# Reshaping a nanobody against an AraC effector-binding domain

The target is an AraC effector-binding domain-containing protein from Vibrionaceae, possibly just one domain of it. The binding site spans helices, strands and loops, mixing aromatic, aliphatic and acidic side chains.

Target sequence: MDVKQTTLGTVLCIRKHLTLPEVGHVSQDCCSAILDIIDRSALTVTGPWHFVSYGLPDDTESEFEIEFCLPVVGDGPEALAHQAEYHTLPAFRCATRQYSGELSGLFEHGYRPLLEAIKAEGYELTGESREVYHQWFGPGSADNVIEIQFGIRDAD

Starting nanobody: EVQLVESGGGLVQPGGSLRLSCAASGRSDRGIAMGWYRQAPGKGRELVAGIDWVTGTKGYADSVKGRFTISRDNAKNTLYLQMNSLRPEDTAVYYCAFQGGPLAFLLKGTDAYWGQGTLVTVSS

Folding the sequences together gives this model.
Amino acid sequence: MDVKQTTLGTVLCIRKHLTLPEVGHVSQDCCSAILDIIDRSALTVTGPWHFVSYGLPDDTESEFEIEFCLPVVGDGPEALAHQAEYHTLPAFRCATRQYSGELSGLFEHGYRPLLEAIKAEGYELTGESREVYHQWFGPGSADNVIEIQFGIRDAD
Amino acid sequence: EVQLVESGGGLVQPGGSLRLSCAASGRSDRGIAMGWYRQAPGKGRELVAGIDWVTGTKGYADSVKGRFTISRDNAKNTLYLQMNSLRPEDTAVYYCAFQGGPLAFLLKGTDAYWGQGTLVTVSS
């Protein structure tokens, strides 16, 4: 577990309010829409996908807010299709863990150890979390590199 | 909606070569990742090769490294798999897939768009 502060700058994003079972197909649709916008513009991608969650649940029934974000620079259209928007993400203090492997191992080898370490250190969760896809080849690849970030603050 | 059509399979002798193609229609084939999977009889589907769309990085299963090359042609909206030095153990149905990267711990992250597959048989 590492603790850091990140600043991502301007992202092109689509915000959704959904349940965990819906994320798979909604993310595919949203990511495809974001790339279509970039293809038709002078925008340049500057980093990996960031999936930003607010109030990430541990059940399949609770709705939560998620943003599918891709960092960009350049001249893009002021009006965007597909409910996309430009967003500048604020500075983010987080506890982080990088996981390498198949998607099926992400909880046991990524989320669980990170959440246990956060609790052991006595941090409070802010409610914001992110998945950063440094390297993504699909759910069955052993070569995926996914960074999990939980927003933290000191207990007081 | 994305439709994926694989082609280029066939019967080939050991040591031979084939080039598989995957044509995508509808949305771009550039989601988060695009890749080739294979399924041998009685076995599970395994990743053979993938491209990370954002970084451009290519990944290969250890069993095919140095023999297979993944590539794409954005103008033709087509993904390719060049397969060289084929072996009998490469016999399988080959699928292309468009992949998302969902949150994992409660998700069915395997809901990829799949094509119908193309059969590759490597036999003397």

A structure prediction model supplies every structure and outcome here; nothing is measured. Residues are numbered sequentially along each chain, without an antibody numbering scheme. Each trial alters the nanobody and is compared with the best design so far, initially the starting one.

## Trial 1

What do T to N at position 57 and G to Y at position 59, both in CDR2, achieve?

Prediction: The modelled interface improves, and both substitutions are carried forward. N57 keeps threonine's contact with target F137 and adds a hydrogen bond to target Q135. Y59 lays a ring against target F137, S141 and D143, where glycine offered almost nothing. Either or both could be responsible.

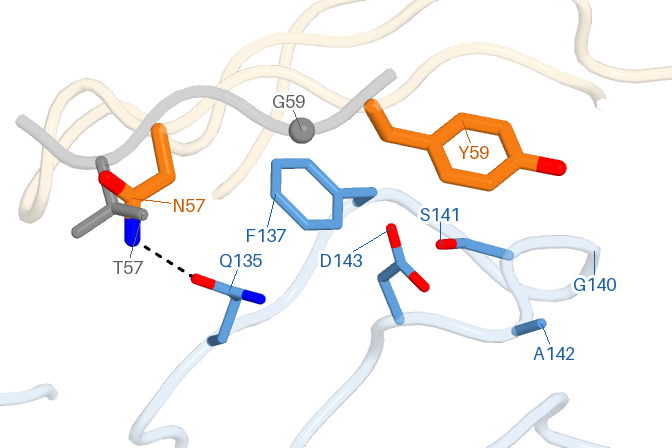
Substitutions at 57 and 59 near target Q135, F137, S141 and D143, with old side chains gray, new ones orange and target residues blue. In every panel, a dashed line is a polar contact in that particular model; the description keeps to bonds found in a majority of the models.

## Trial 2

Does F to M at position 105, in CDR3, matter?

Prediction: The modelled interaction is about as strong, and F105 stays. Methionine retains target Y111 while trading target D58 and F107 for L56, suggesting that a flexible hydrophobic chain can replace the ring.

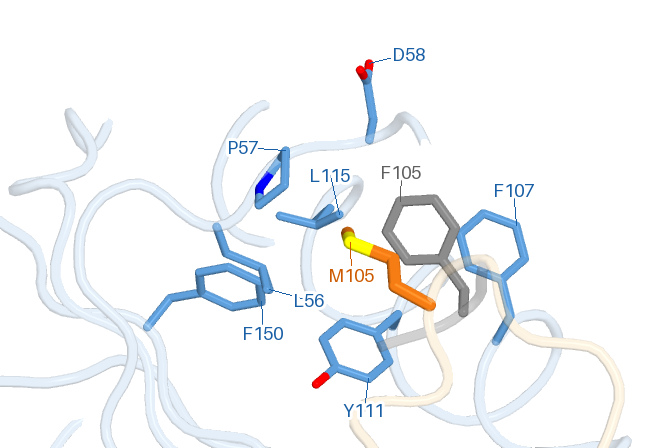
F to M at position 105, near target L56, D58, F107 and Y111.

## Trial 3

What follows from G to I at position 100, in CDR3?

Prediction: The design is far inferior by the score, and the model cannot place it reliably. Glycine's backbone hydrogen-bonds to target W136. A branched side chain may crowd this spot or prevent the backbone shape it needs.

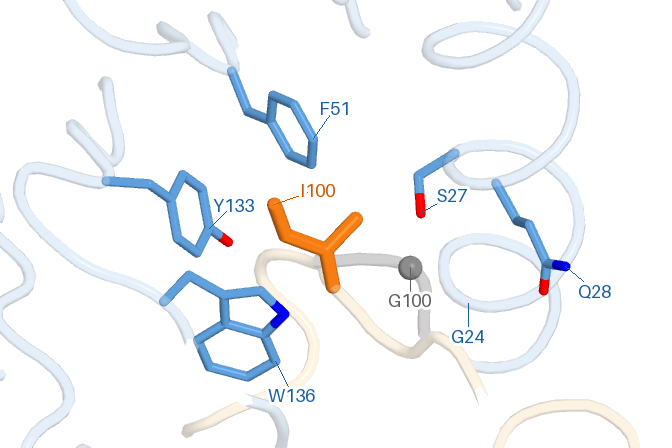
G to I at position 100, near target S27, Y133 and W136.

## Trial 4

How does S to D at position 28, in CDR1, fare?

Prediction: Predicted binding hardly changes, and S28 stays. Aspartate preserves the backbone hydrogen bond to target S32 but replaces serine's bond to target D36 with a nearby like charge. A new backbone bond between binder R30 and target S32 may compensate.

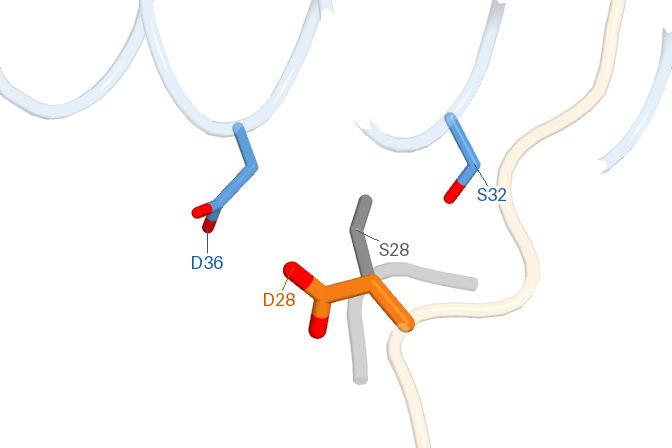
S to D at position 28, near target S32 and D36.

## Trial 5

What does V to L at position 54, in CDR2, do?

Prediction: The nanobody is predicted to bind much more tightly and becomes the best design so far. Valine rests against target W49, whereas the longer leucine reaches target P48 and L70. It probably fits this nonpolar patch more fully.

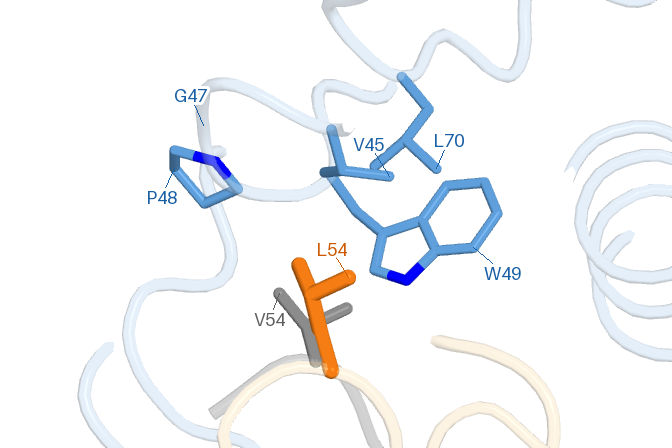
V to L at position 54, near target P48, W49 and L70.

## Trial 6

How does CDR3 respond to P to W at position 102?

Prediction: The modelled interface deteriorates sharply. Proline nestles against target L103, Y133 and W136. Tryptophan adds target G24 and P139 and keeps the backbone bond to Y133, but no longer packs against it. Despite the added contacts, proline's compactness and rigidity may matter more.

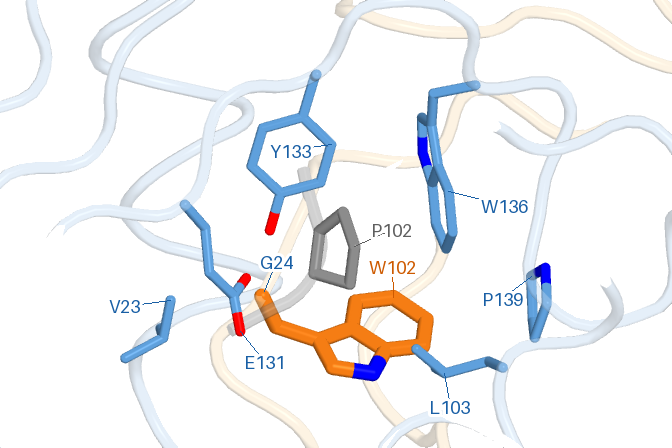
P to W at position 102, near target L103, Y133 and W136.

## Trial 7

What comes of L to N at position 103, in CDR3?

Prediction: The designs are about level by the score, and leucine stays. Asparagine gives up target L20, L56 and F64, retains target V23 and E131, and hydrogen-bonds to E131 through the backbone. That bond may offset the lost hydrophobic packing.

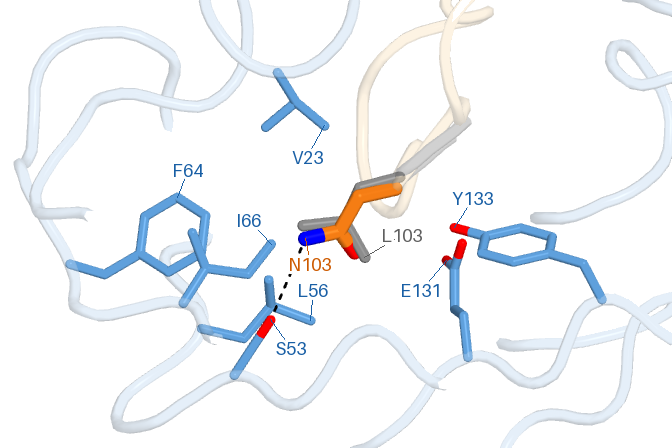
L to N at position 103, near target V23, L56, F64 and E131.

## Trial 8

What happens with L to V at position 54 plus L to W at position 103?

Prediction: The modelled interaction gets much weaker. Valine retreats from target P48 and L70 to W49, and tryptophan keeps only target V23 of leucine's partners. Reversing trial 5 could explain the drop alone, so tryptophan's share is unclear.

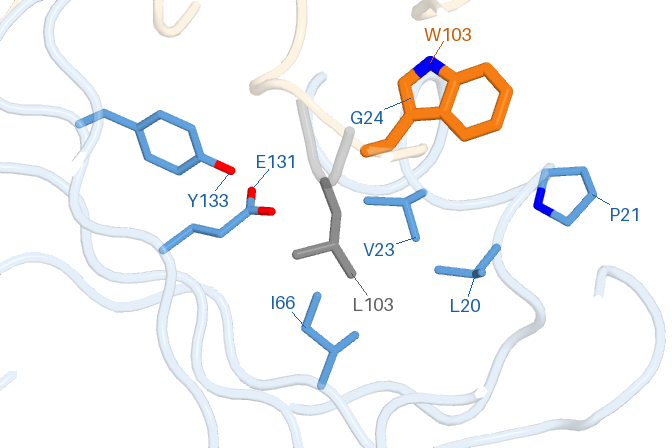
L to W at position 103, near target L20, V23 and E131.

## Trial 9

Where does L to N at position 54 lead?

Prediction: The nanobody is predicted to bind far more weakly. Asparagine still meets target P48 but loses target L70. Valine is hydrophobic but shorter, and asparagine is similar in size but polar, so leucine seems to supply both the reach and the chemistry this patch favors.

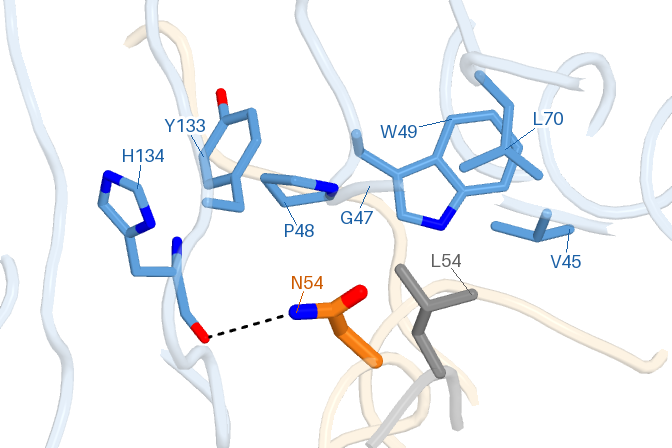
L to N at position 54, near target P48 and L70.

## Trial 10

How do K to L at position 58, in CDR2, and G to K at position 101, in CDR3, combine?

Prediction: The pair is far inferior by the score. Either residue at 58 only grazes target F137. K101 keeps glycine's backbone bond to target S27 but puts a charge among target W49, F51, Y133 and W136, while binder P102 loses its packing on Y133. Crowding and charge burial are plausible causes, though neither substitution is tested alone.

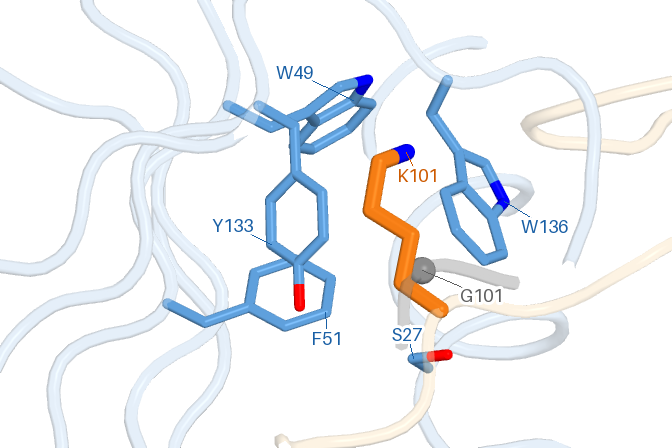
G to K at position 101, near target W49, F51, Y133 and W136.

## Trial 11

What is the effect of G to T at position 31, in CDR1?

Prediction: The modelled interface deteriorates. Threonine presses on target Q28, which glycine only brushes, but backbone hydrogen bonds from binder R30 to target Q28 and binder A112 to target H25 disappear. The added bulk may nudge the loops out of position.

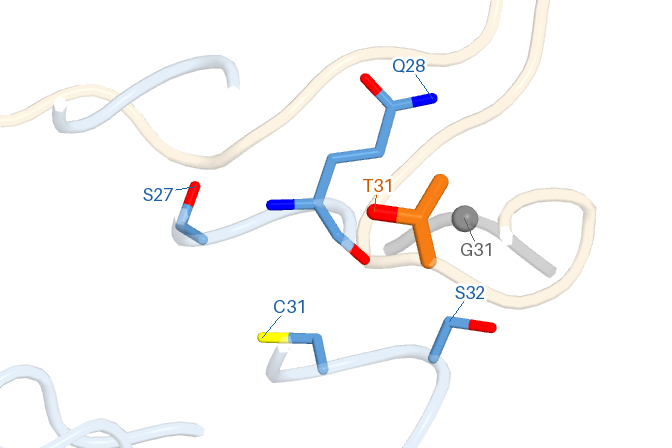
G to T at position 31, near target Q28 and S32.

## Trial 12

Does G to S at position 109, in CDR3, make a difference?

Prediction: The modelled interaction holds steady, and G109 stays. Both residues merely skim target L103, with serine also grazing target P139. This position seems peripheral enough to accept a small side chain.

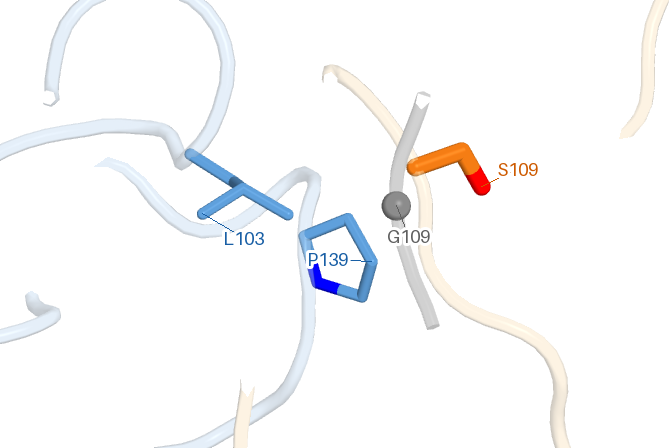
G to S at position 109, near target L103 and P139.

## Trial 13

What do L to M at position 106 and T to I at position 110, both in CDR3, bring?

Prediction: Weaker binding is predicted. Methionine loses leucine's contact with target L20 and finds no stable replacement. Isoleucine packs against target L103 and W136, which threonine scarcely reaches. Either substitution could be the cause.

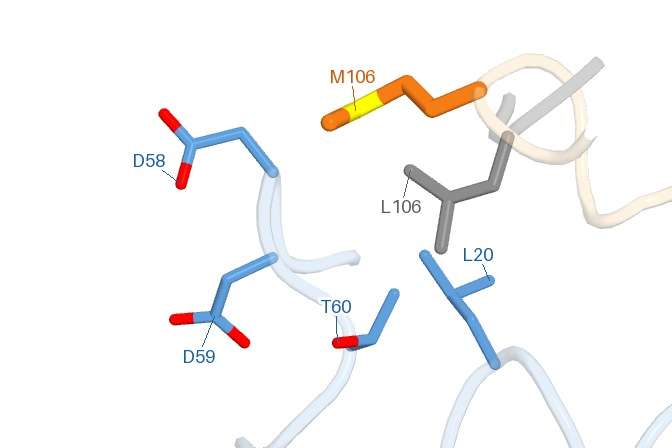
L to M at position 106, near target L20, D58 and T60.

## Trial 14

How does L to F at position 106 compare?

Prediction: The modelled interaction gets stronger, making this the best design so far. Phenylalanine retains target L20 and extends over target D58, D59 and T60. Its broad ring probably covers this loop better than leucine can.

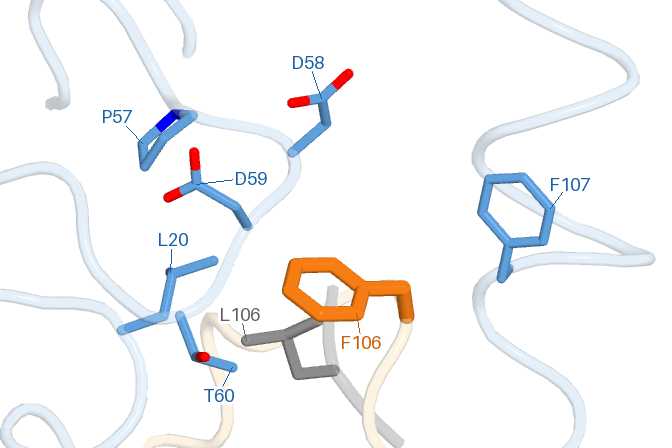
L to F at position 106, near target L20, D58, D59 and T60.

## Trial 15

What results from R to S at position 30, in CDR1, with K to T at position 58?

Prediction: The modelled interface deteriorates greatly. Arginine lies along target S32 and L35 and forms salt bridges with target D36 and D39; serine loses these contacts. Position 58 remains marginal beside target F137. Losing arginine is the likelier cause, although trial 10 also replaces K58, so a role for that lysine cannot be excluded.

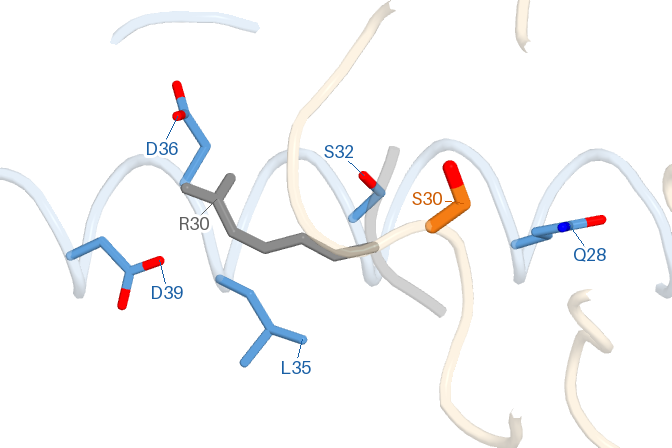
R to S at position 30, near target S32, L35, D36 and D39.

## Trial 16

What does L to E at position 107, in CDR3, change?

Prediction: Predicted binding is essentially the same, and leucine stays. It makes only glancing contact with target T60 and L103, as glutamate does with target L103 and S104. So little burial probably makes a charge tolerable.

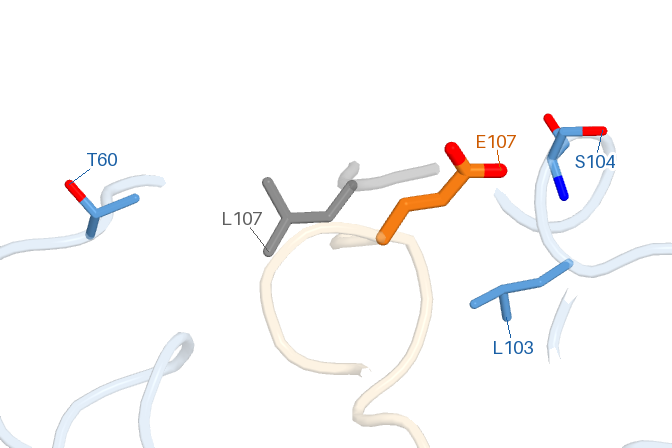
L to E at position 107, near target T60, L103 and S104.

## Trial 17

How do S to T at position 28 and F to P at position 105 fare together?

Prediction: The pair is neither superior nor inferior by the score and is not kept. Threonine hydrogen-bonds to target S32 instead of Q28 and D29. Proline keeps target Y111, exchanging D58 and F107 for L20 and L56. Both positions again appear adaptable.

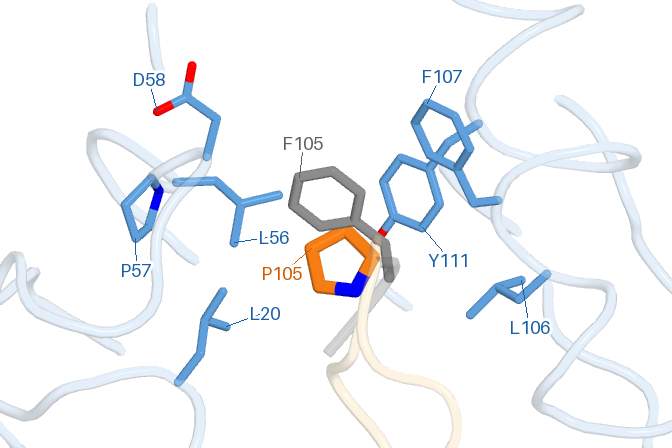
F to P at position 105, near target L20, L56, F107 and Y111.

## Trial 18

What follows from F to R at position 106 and A to T at position 112, both in CDR3?

Prediction: The modelled interaction gets weaker. Arginine leaves target L20 and the D58–T60 loop for target F107, forming no salt bridge despite the nearby aspartates. Threonine loses alanine's backbone bond to target H25. Both losses may contribute.

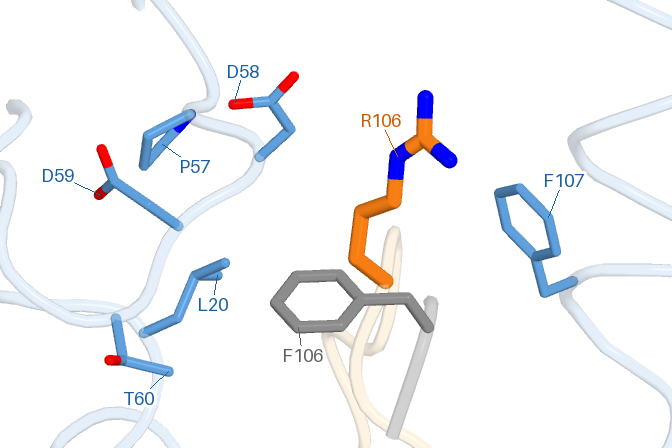
F to R at position 106, near target L20, D58, D59 and F107.

## The best design

The best design overall comes from trial 14 and carries L54, N57, Y59 and F106. It is predicted to bind much more tightly than the starting nanobody, with a confidently modelled interface.

Final sequence: EVQLVESGGGLVQPGGSLRLSCAASGRSDRGIAMGWYRQAPGKGRELVAGIDWLTGNKYYADSVKGRFTISRDNAKNTLYLQMNSLRPEDTAVYYCAFQGGPLAFFLKGTDAYWGQGTLVTVSS

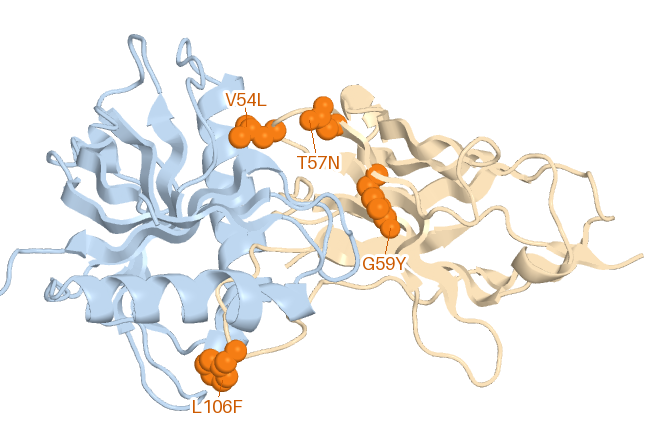
The whole final complex, with the target pale blue, the binder pale orange and side chains that differ from the start as orange spheres.

## What this target wants

The predictions favor leucine at binder position 54, reaching target P48 and L70, and an aromatic ring at 106, spanning target L20 and the D58–T60 loop. They favor N57 and Y59 as a pair around target Q135 and F137, and probably arginine at 30, facing target D36 and D39.

Near target Y133 and W136, they favor the compact binder run G100, G101 and P102, with the evidence for G101 less direct. Binder positions 28, 103, 105, 107 and 109 tolerate some variation.

The changes to avoid, by these predictions, are added bulk at 31 or 100–102, a shorter or polar side chain at 54, and substitutions that give up the packing at 106 or the salt bridges at 30.